The target is a DUF4099 domain-containing protein from an unclassified Dysgonomonas.

Target sequence, possibly a single domain of the protein: MNKKKFKSEDIDWAEMNAIGISSEFLTANGAMDNFLAGEMTQPLNMDIILLGNELNIDATLQLIEKGNSPIVSIVCINKDEFEIE

Starting antibody Fv, with VH and VL each numbered sequentially: VH: QVHLVQSGAEVKEPGSSVTVSCKASGGSISGYIYSWVRQAPGQGLEWMGGIIAILGLATSAQRFQGRVTFTADESTTTVYMDLSSLRSDDTAVYYCARGPDLLDDDGIVIHNGIFESWGQGTLVTVSS VL: EIVMTQSPATLSLSSGERATLSCRASRSIGTFLAWYQQKPGQAPRLLIYDASTRSTGFSARFAGSGSGTEFTLTISSLQSEDSAIYYCQQDYNANLVTFGQGTKVEIK

Every structure and binding change here was predicted by a computational model, and none was measured.

## Trial 1

We begin with VH p.Ile51Leu and VL p.Tyr49Val, p.Asp50His and p.Tyr92Phe. Against the target, this variant was predicted to perform worse than the reference, our best design so far, which at this point was the starting Fv.

It yielded no reliable pose, so we can only ask what was given up. VL Asp50 had formed a salt bridge with target Lys66, and the VL Tyr92 hydroxyl, which phenylalanine lacks, could account for a hydrogen bond to target Asp12. Either loss might have mattered. The other positions had made little contact.

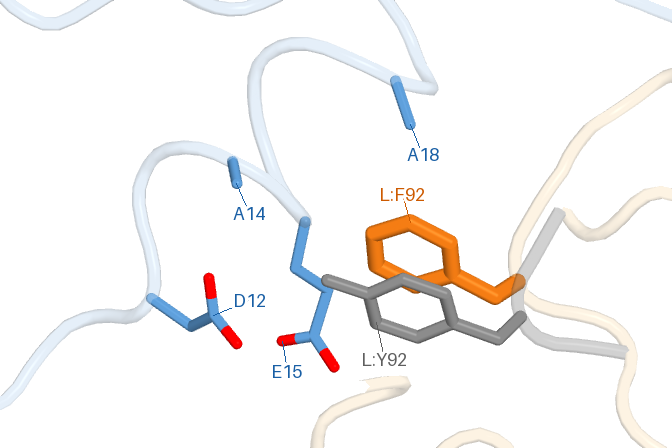
VL p.Tyr92Phe near target Asp12 and Glu15, with the old side chain gray, the new one orange and target residues blue. In every panel, a dashed line is a polar contact in that particular model; the discussion ignores those that don't recur across predictions.

## Trial 2

Next came VH p.Gly50Leu and p.Leu102Ile with VL p.Tyr92Phe and p.Ala94Gly. The model suggested that this set strongly disfavored complex formation.

Again the pose was uncertain. In the reference, VH Leu102 lay against target Leu50 and Phe82, VL Ala94 met target Ile49, and VH Gly50 just grazed target Leu51. Both sets so far had removed the VL Tyr92 hydroxyl, but neither tested that alone.

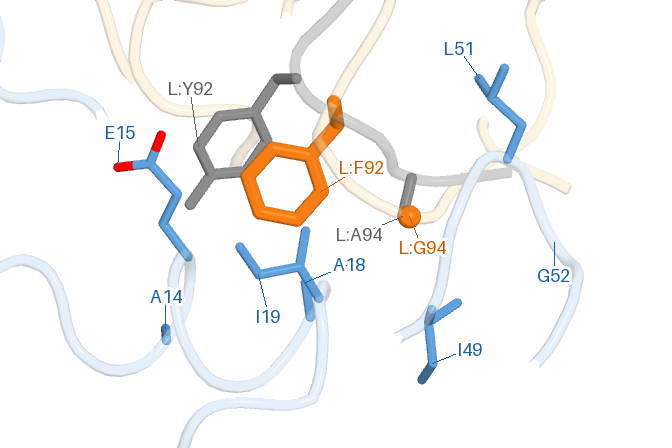
VL p.Ala94Gly and p.Tyr92Phe near target Glu15, Ile19 and Ile49.

## Trial 3

Here we had VH p.Ala58Ser and VL p.Thr31Ile. If I had to sum up the prediction in a word, it'd be better, and by a wide margin.

In CDR-L1, VL Thr31 had only brushed target Ser69, whereas isoleucine rested on target Lys66 and Ile71. A larger nonpolar side chain plausibly suited the lysine's hydrocarbon stem and the isoleucine nearby. VH position 58 remained at the fringe of target Asn53. The contacts point toward VL Ile31, though the mutations were not separated. Both entered the reference.

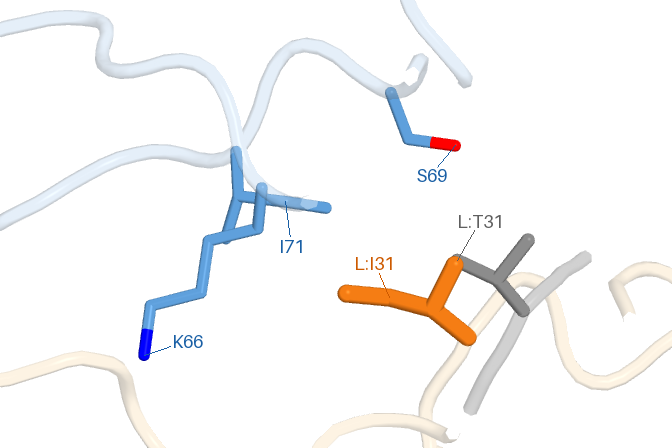
VL p.Thr31Ile beside target Lys66, Ser69 and Ile71.

## Trial 4

VH p.Val109Ile versus the reference, in predicted binding: advantage to the variant.

This CDR-H3 valine had contacted target Ile71. Isoleucine kept that contact and also reached target Lys66, while VL Thr53 gained a hydrogen bond to the same lysine. The extra carbon probably filled space while preserving valine's branching near the backbone. This mutation was carried forward too.

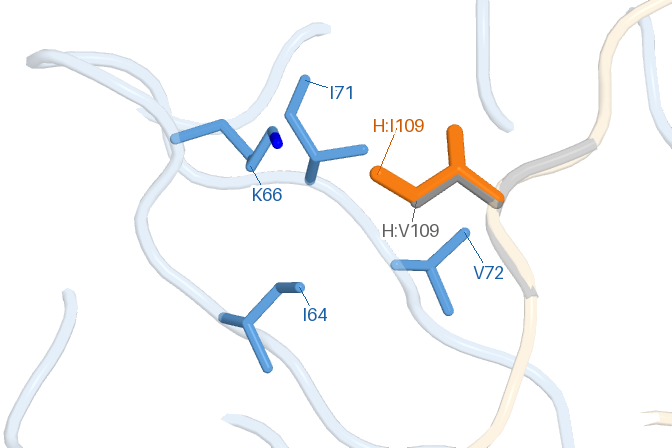
VH p.Val109Ile among target Ile64, Lys66, Ile71 and Val72.

## Trial 5

Against the target, the variant with VL p.Gly30Ser and p.Asp91Glu was predicted to perform far worse than the reference.

VL Ser30 added a hydrogen bond to target Ser69, and VL position 91 had no consistent contact before or after. But the pose moved. VH Ile33 left target Leu50, VH Ile109 left target Lys66, and the hydrogen bond to the target Leu51 backbone passed from VH Asn112 to VL Asn95. The new bonds apparently did not pay for the rearrangement.

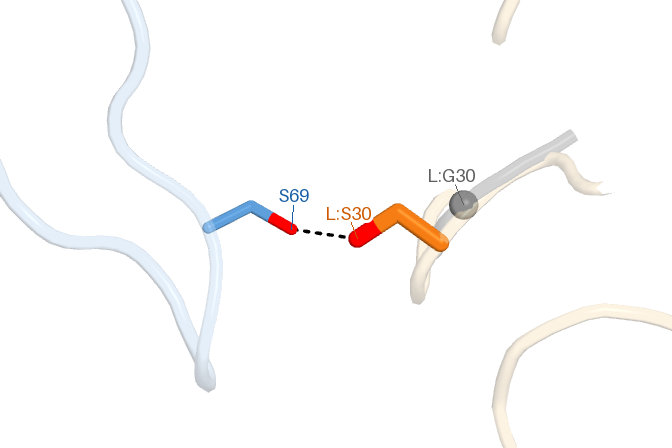
VL p.Gly30Ser near target Ser69, with the old binder laid onto the new pose.

## Trial 6

According to the model, VH p.His111Leu likely disfavored complex formation, and heavily.

The histidine had hardly met target Leu50, while leucine settled against target Ile19. Locally that looks attractive, yet the antibody repositioned. Despite new contacts with target Cys76 and Ile84, it lost the packing of VH Ile33 on target Leu50, along with the VH Leu103 backbone hydrogen bond and VH Asp105 salt bridge to target Lys79. Perhaps the histidine had been supporting the shape of CDR-H3.

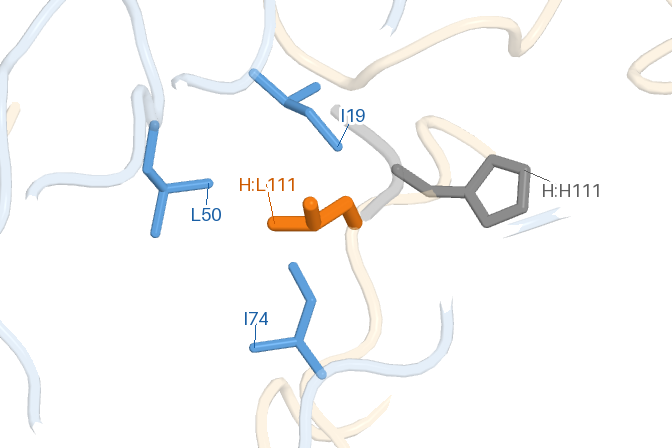
VH p.His111Leu near target Ile19, Leu50 and Ile74.

## Trial 7

My one word for VH p.Ile108Leu, going by the prediction, would be worse.

Both residues made the same backbone-to-backbone hydrogen bond with target Ile74, although VL Thr53 lost its bond to target Lys66. The local contacts don't explain the result. One possibility is that isoleucine, being beta-branched, better favored an extended backbone alongside the target's strand.

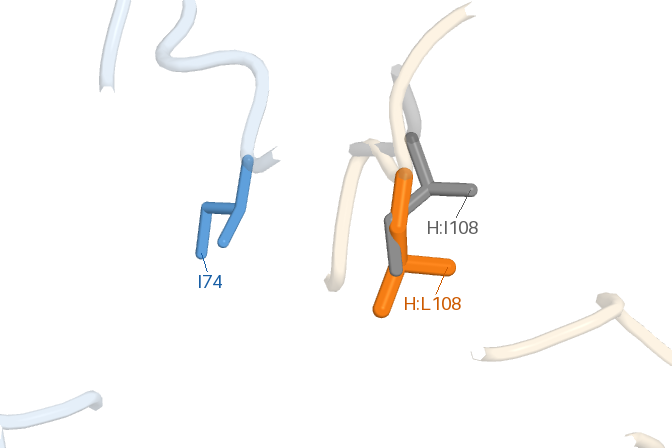
VH p.Ile108Leu beside target Ile74.

## Trial 8

Now VL p.Ile31Leu against the reference: the computed binding advantage went to the reference.

Leucine contacted target Lys66 and Ile71, just as isoleucine had. Around it, however, both VH Ile109 and VL Thr53 lost touch with that lysine. These side chains are isomers, so I would infer that shape mattered here as well as hydrophobicity.

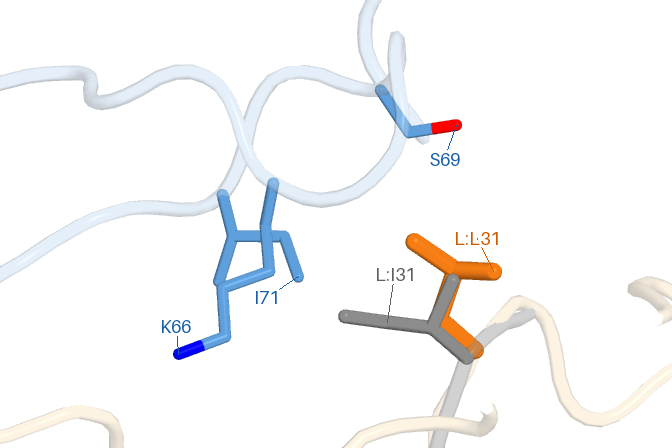
VL p.Ile31Leu beside target Lys66, Ser69 and Ile71.

## Trial 9

The variant combining VH p.Ile54Val and p.Leu57Val was predicted to perform on par with the reference.

Both CDR-H2 side chains became shorter. VH position 54 kept target Phe82 but released Glu83. VH position 57 kept target Asn53 and picked up Ile84, which VH Leu55 now also reached. The gains and the loss seem to have balanced, and the reference stayed as it was.

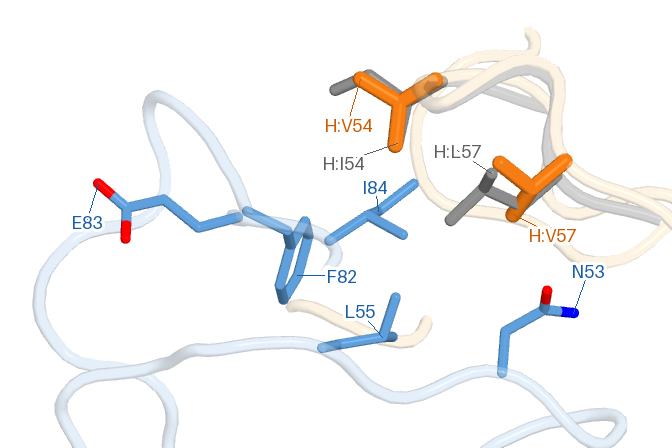
VH p.Leu57Val and p.Ile54Val near target Asn53, Phe82, Glu83 and Ile84.

## Trial 10

This trial combined VH p.Leu55Val, p.Leu103Asp, p.Gly107Gln and p.Asn112Phe. Together they were expected to disfavor complex formation severely.

VH Leu103 had covered target Cys76, Lys79 and Phe82. Aspartate retained only the lysine and brought a negative charge near target Asp80. VH Val55 traded target Leu55 and Phe82 for Ile84. VH Phe112 reached target Leu50 but could not make asparagine's hydrogen bond to the target Leu51 backbone, and VH Gln107 stayed peripheral. The pose also shifted, taking VH Ile109 off target Lys66 and Ile71. We have several suspects and cannot single one out.

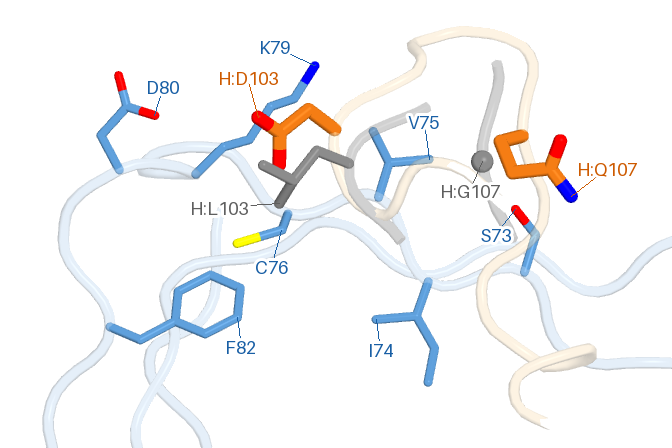
VH p.Leu103Asp and p.Gly107Gln near target Val75, Cys76, Lys79, Asp80 and Phe82.

## Trial 11

Then came VH p.Ile52Leu with p.Ser58Gln. In a word, the prediction was worse, and markedly so.

VH Ile52 had spanned target Leu50, Leu51 and Leu55, but leucine held only Leu50. VH Gln58 made just glancing contact. Despite some gains elsewhere, VH Ile33 and Leu102 came off target Leu50, and VH Asn112 lost its hydrogen bond. The pair appears to have loosened the fit around this leucine cluster.

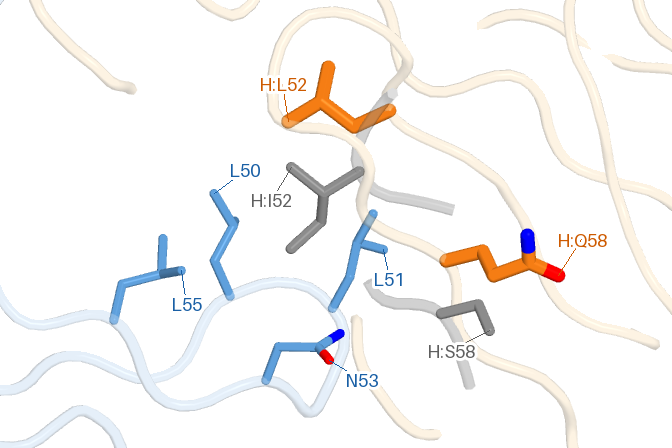
VH p.Ile52Leu and p.Ser58Gln near target Leu50, Leu51, Asn53 and Leu55.

## Trial 12

VH p.Thr59Leu versus the reference, in modelled binding: a large advantage to the reference.

VH Thr59 had rested against target Leu51, and in the starting design had also hydrogen-bonded to its backbone. Leucine is bulkier and has no hydroxyl, so crowding or lost polarity might be responsible. Without a dependable pose, that remains a guess.

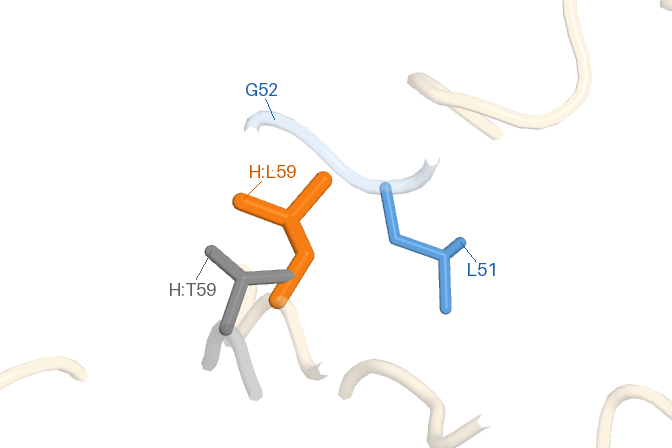
VH p.Thr59Leu near target Leu51 and Gly52.

## Trial 13

Against the target, the VH p.Ser58Thr variant performed about as well as the reference in the prediction.

Where serine had skimmed target Asn53, threonine made a hydrogen bond to it through its own backbone. That bond brought no evident benefit, and the added methyl seemed to be tolerated. The reference kept serine.

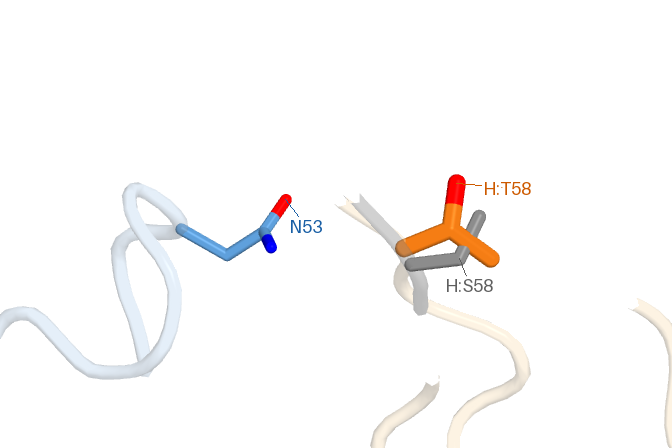
VH p.Ser58Thr beside target Asn53.

## Trial 14

The calculation indicated that VH p.Ile109Leu greatly disfavored complex formation.

Leucine kept target Ile71 but exchanged Lys66 for Ser73. CDR-H3 gained contacts along that strand, while VH Asn112 let go of target Leu51 and VH Ile33 of target Leu50. Valine and isoleucine both branch at the beta carbon and leucine does not, so this position probably needed that branching, with isoleucine adding useful reach.

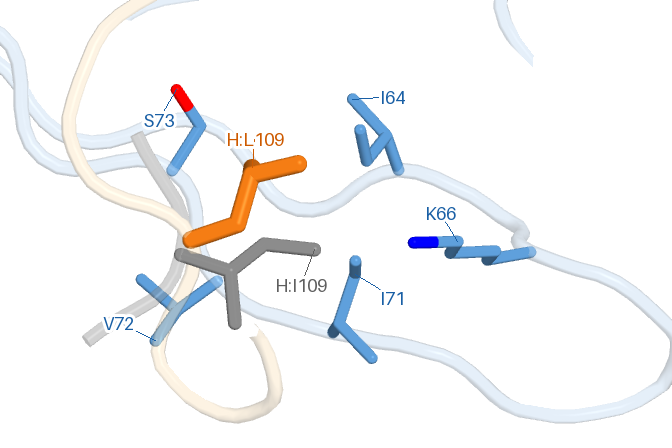
VH p.Ile109Leu near target Lys66, Ile71 and Ser73.

## Trial 15

Asked to sum up VH p.Ser58Tyr with p.Gly107Val, I'd say the prediction was much worse.

Neither larger side chain found substantial contact: VH Tyr58 grazed target Leu51 and Asn53, and VH Val107, like the glycine, grazed target Ser73 through Val75. The pose changed, with VH Asp106 engaging target Cys76 and Lys79, while VH Leu103 lost that lysine and VH Leu102 lost target Leu50. The loop may have needed glycine's flexibility, but the tyrosine could also be responsible.

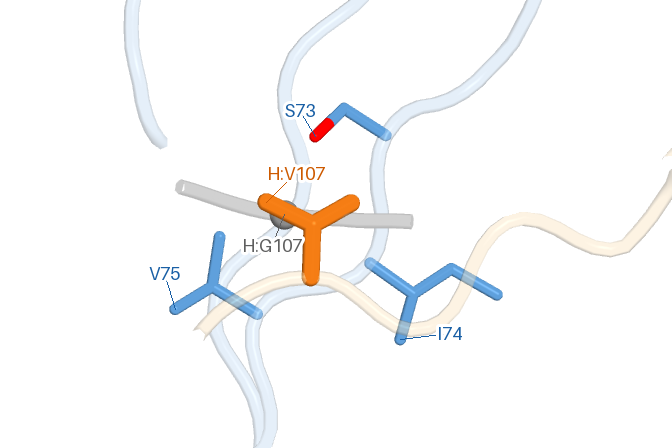
VH p.Gly107Val alongside target Ser73, Ile74 and Val75.

## Trial 16

Now take VH p.Ile54Val, p.Leu55Phe and p.Leu103Ile with VL p.Asn95Ser. Against the reference, the predicted binding advantage went to the variant.

VH Phe55 kept target Leu55 and Phe82 and added Glu81, while VH Val54 held target Phe82 and swapped Glu83 for Ile84. VH Ile103 still covered target Cys76, Lys79 and Phe82, though without the backbone hydrogen bond. VL position 95 had no stable contact either way.

Elsewhere, VH Gly31 formed a backbone-to-backbone hydrogen bond with target Phe82, VH Leu102 packed against that residue, and VH Glu74 met target Ile84. Closer packing around the target's C-terminal end seemingly outweighed the loss of the VH Ile109 and VL Thr53 contacts with target Lys66. No single mutation can take the credit, and all four were kept.

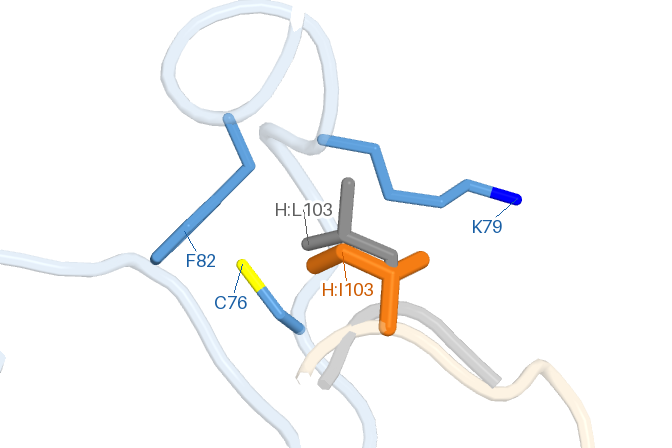
VH p.Leu103Ile beside target Cys76, Lys79 and Phe82.

## What the predictions favor

That variant was the best overall, with a confidently modelled interface and predicted binding far better than at the start. It carried VH p.Ile54Val, p.Leu55Phe, p.Ala58Ser, p.Leu103Ile and p.Val109Ile, plus VL p.Thr31Ile and p.Asn95Ser.

Final sequence: VH: QVHLVQSGAEVKEPGSSVTVSCKASGGSISGYIYSWVRQAPGQGLEWMGGIIAVFGLSTSAQRFQGRVTFTADESTTTVYMDLSSLRSDDTAVYYCARGPDLIDDDGIIIHNGIFESWGQGTLVTVSS VL: EIVMTQSPATLSLSSGERATLSCRASRSIGIFLAWYQQKPGQAPRLLIYDASTRSTGFSARFAGSGSGTEFTLTISSLQSEDSAIYYCQQDYNASLVTFGQGTKVEIK

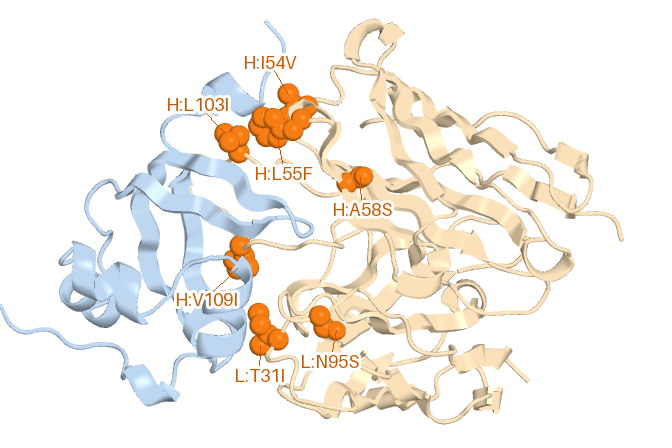
The whole final complex, with the target pale blue, the binder pale orange and side chains that differ from the start as orange spheres.

So what does this target want? The predictions favor closely fitted nonpolar side chains. VH Ile33, Ile52, Leu102 and Ile110 covered the region of target Leu50, and VH Val54, Phe55, Leu102 and Ile103 surrounded target Phe82. Near target Lys66 and Ile71, isoleucine was preferred at VH 109 and VL 31.

The favored design also kept its polar partners: VH Asp105 for target Lys79, VL Asp50 for target Lys66, VL Tyr92 for target Asp12, and VH Asn112 for the target Leu51 backbone. VH Ile108 paired with the backbone of target Ile74. None of the polar side chains in that group was tested alone.

Finally, the predictions argue against leucine at VH 59, 108, 109 and 111 and at VL 31. With less certainty, since these came in combinations, they discourage an acid at VH 103, leucine at VH 52, and bulk at VH 58 or 107. Above all, they warn against gaining a local contact at the cost of the fit around target Leu50 and Leu51.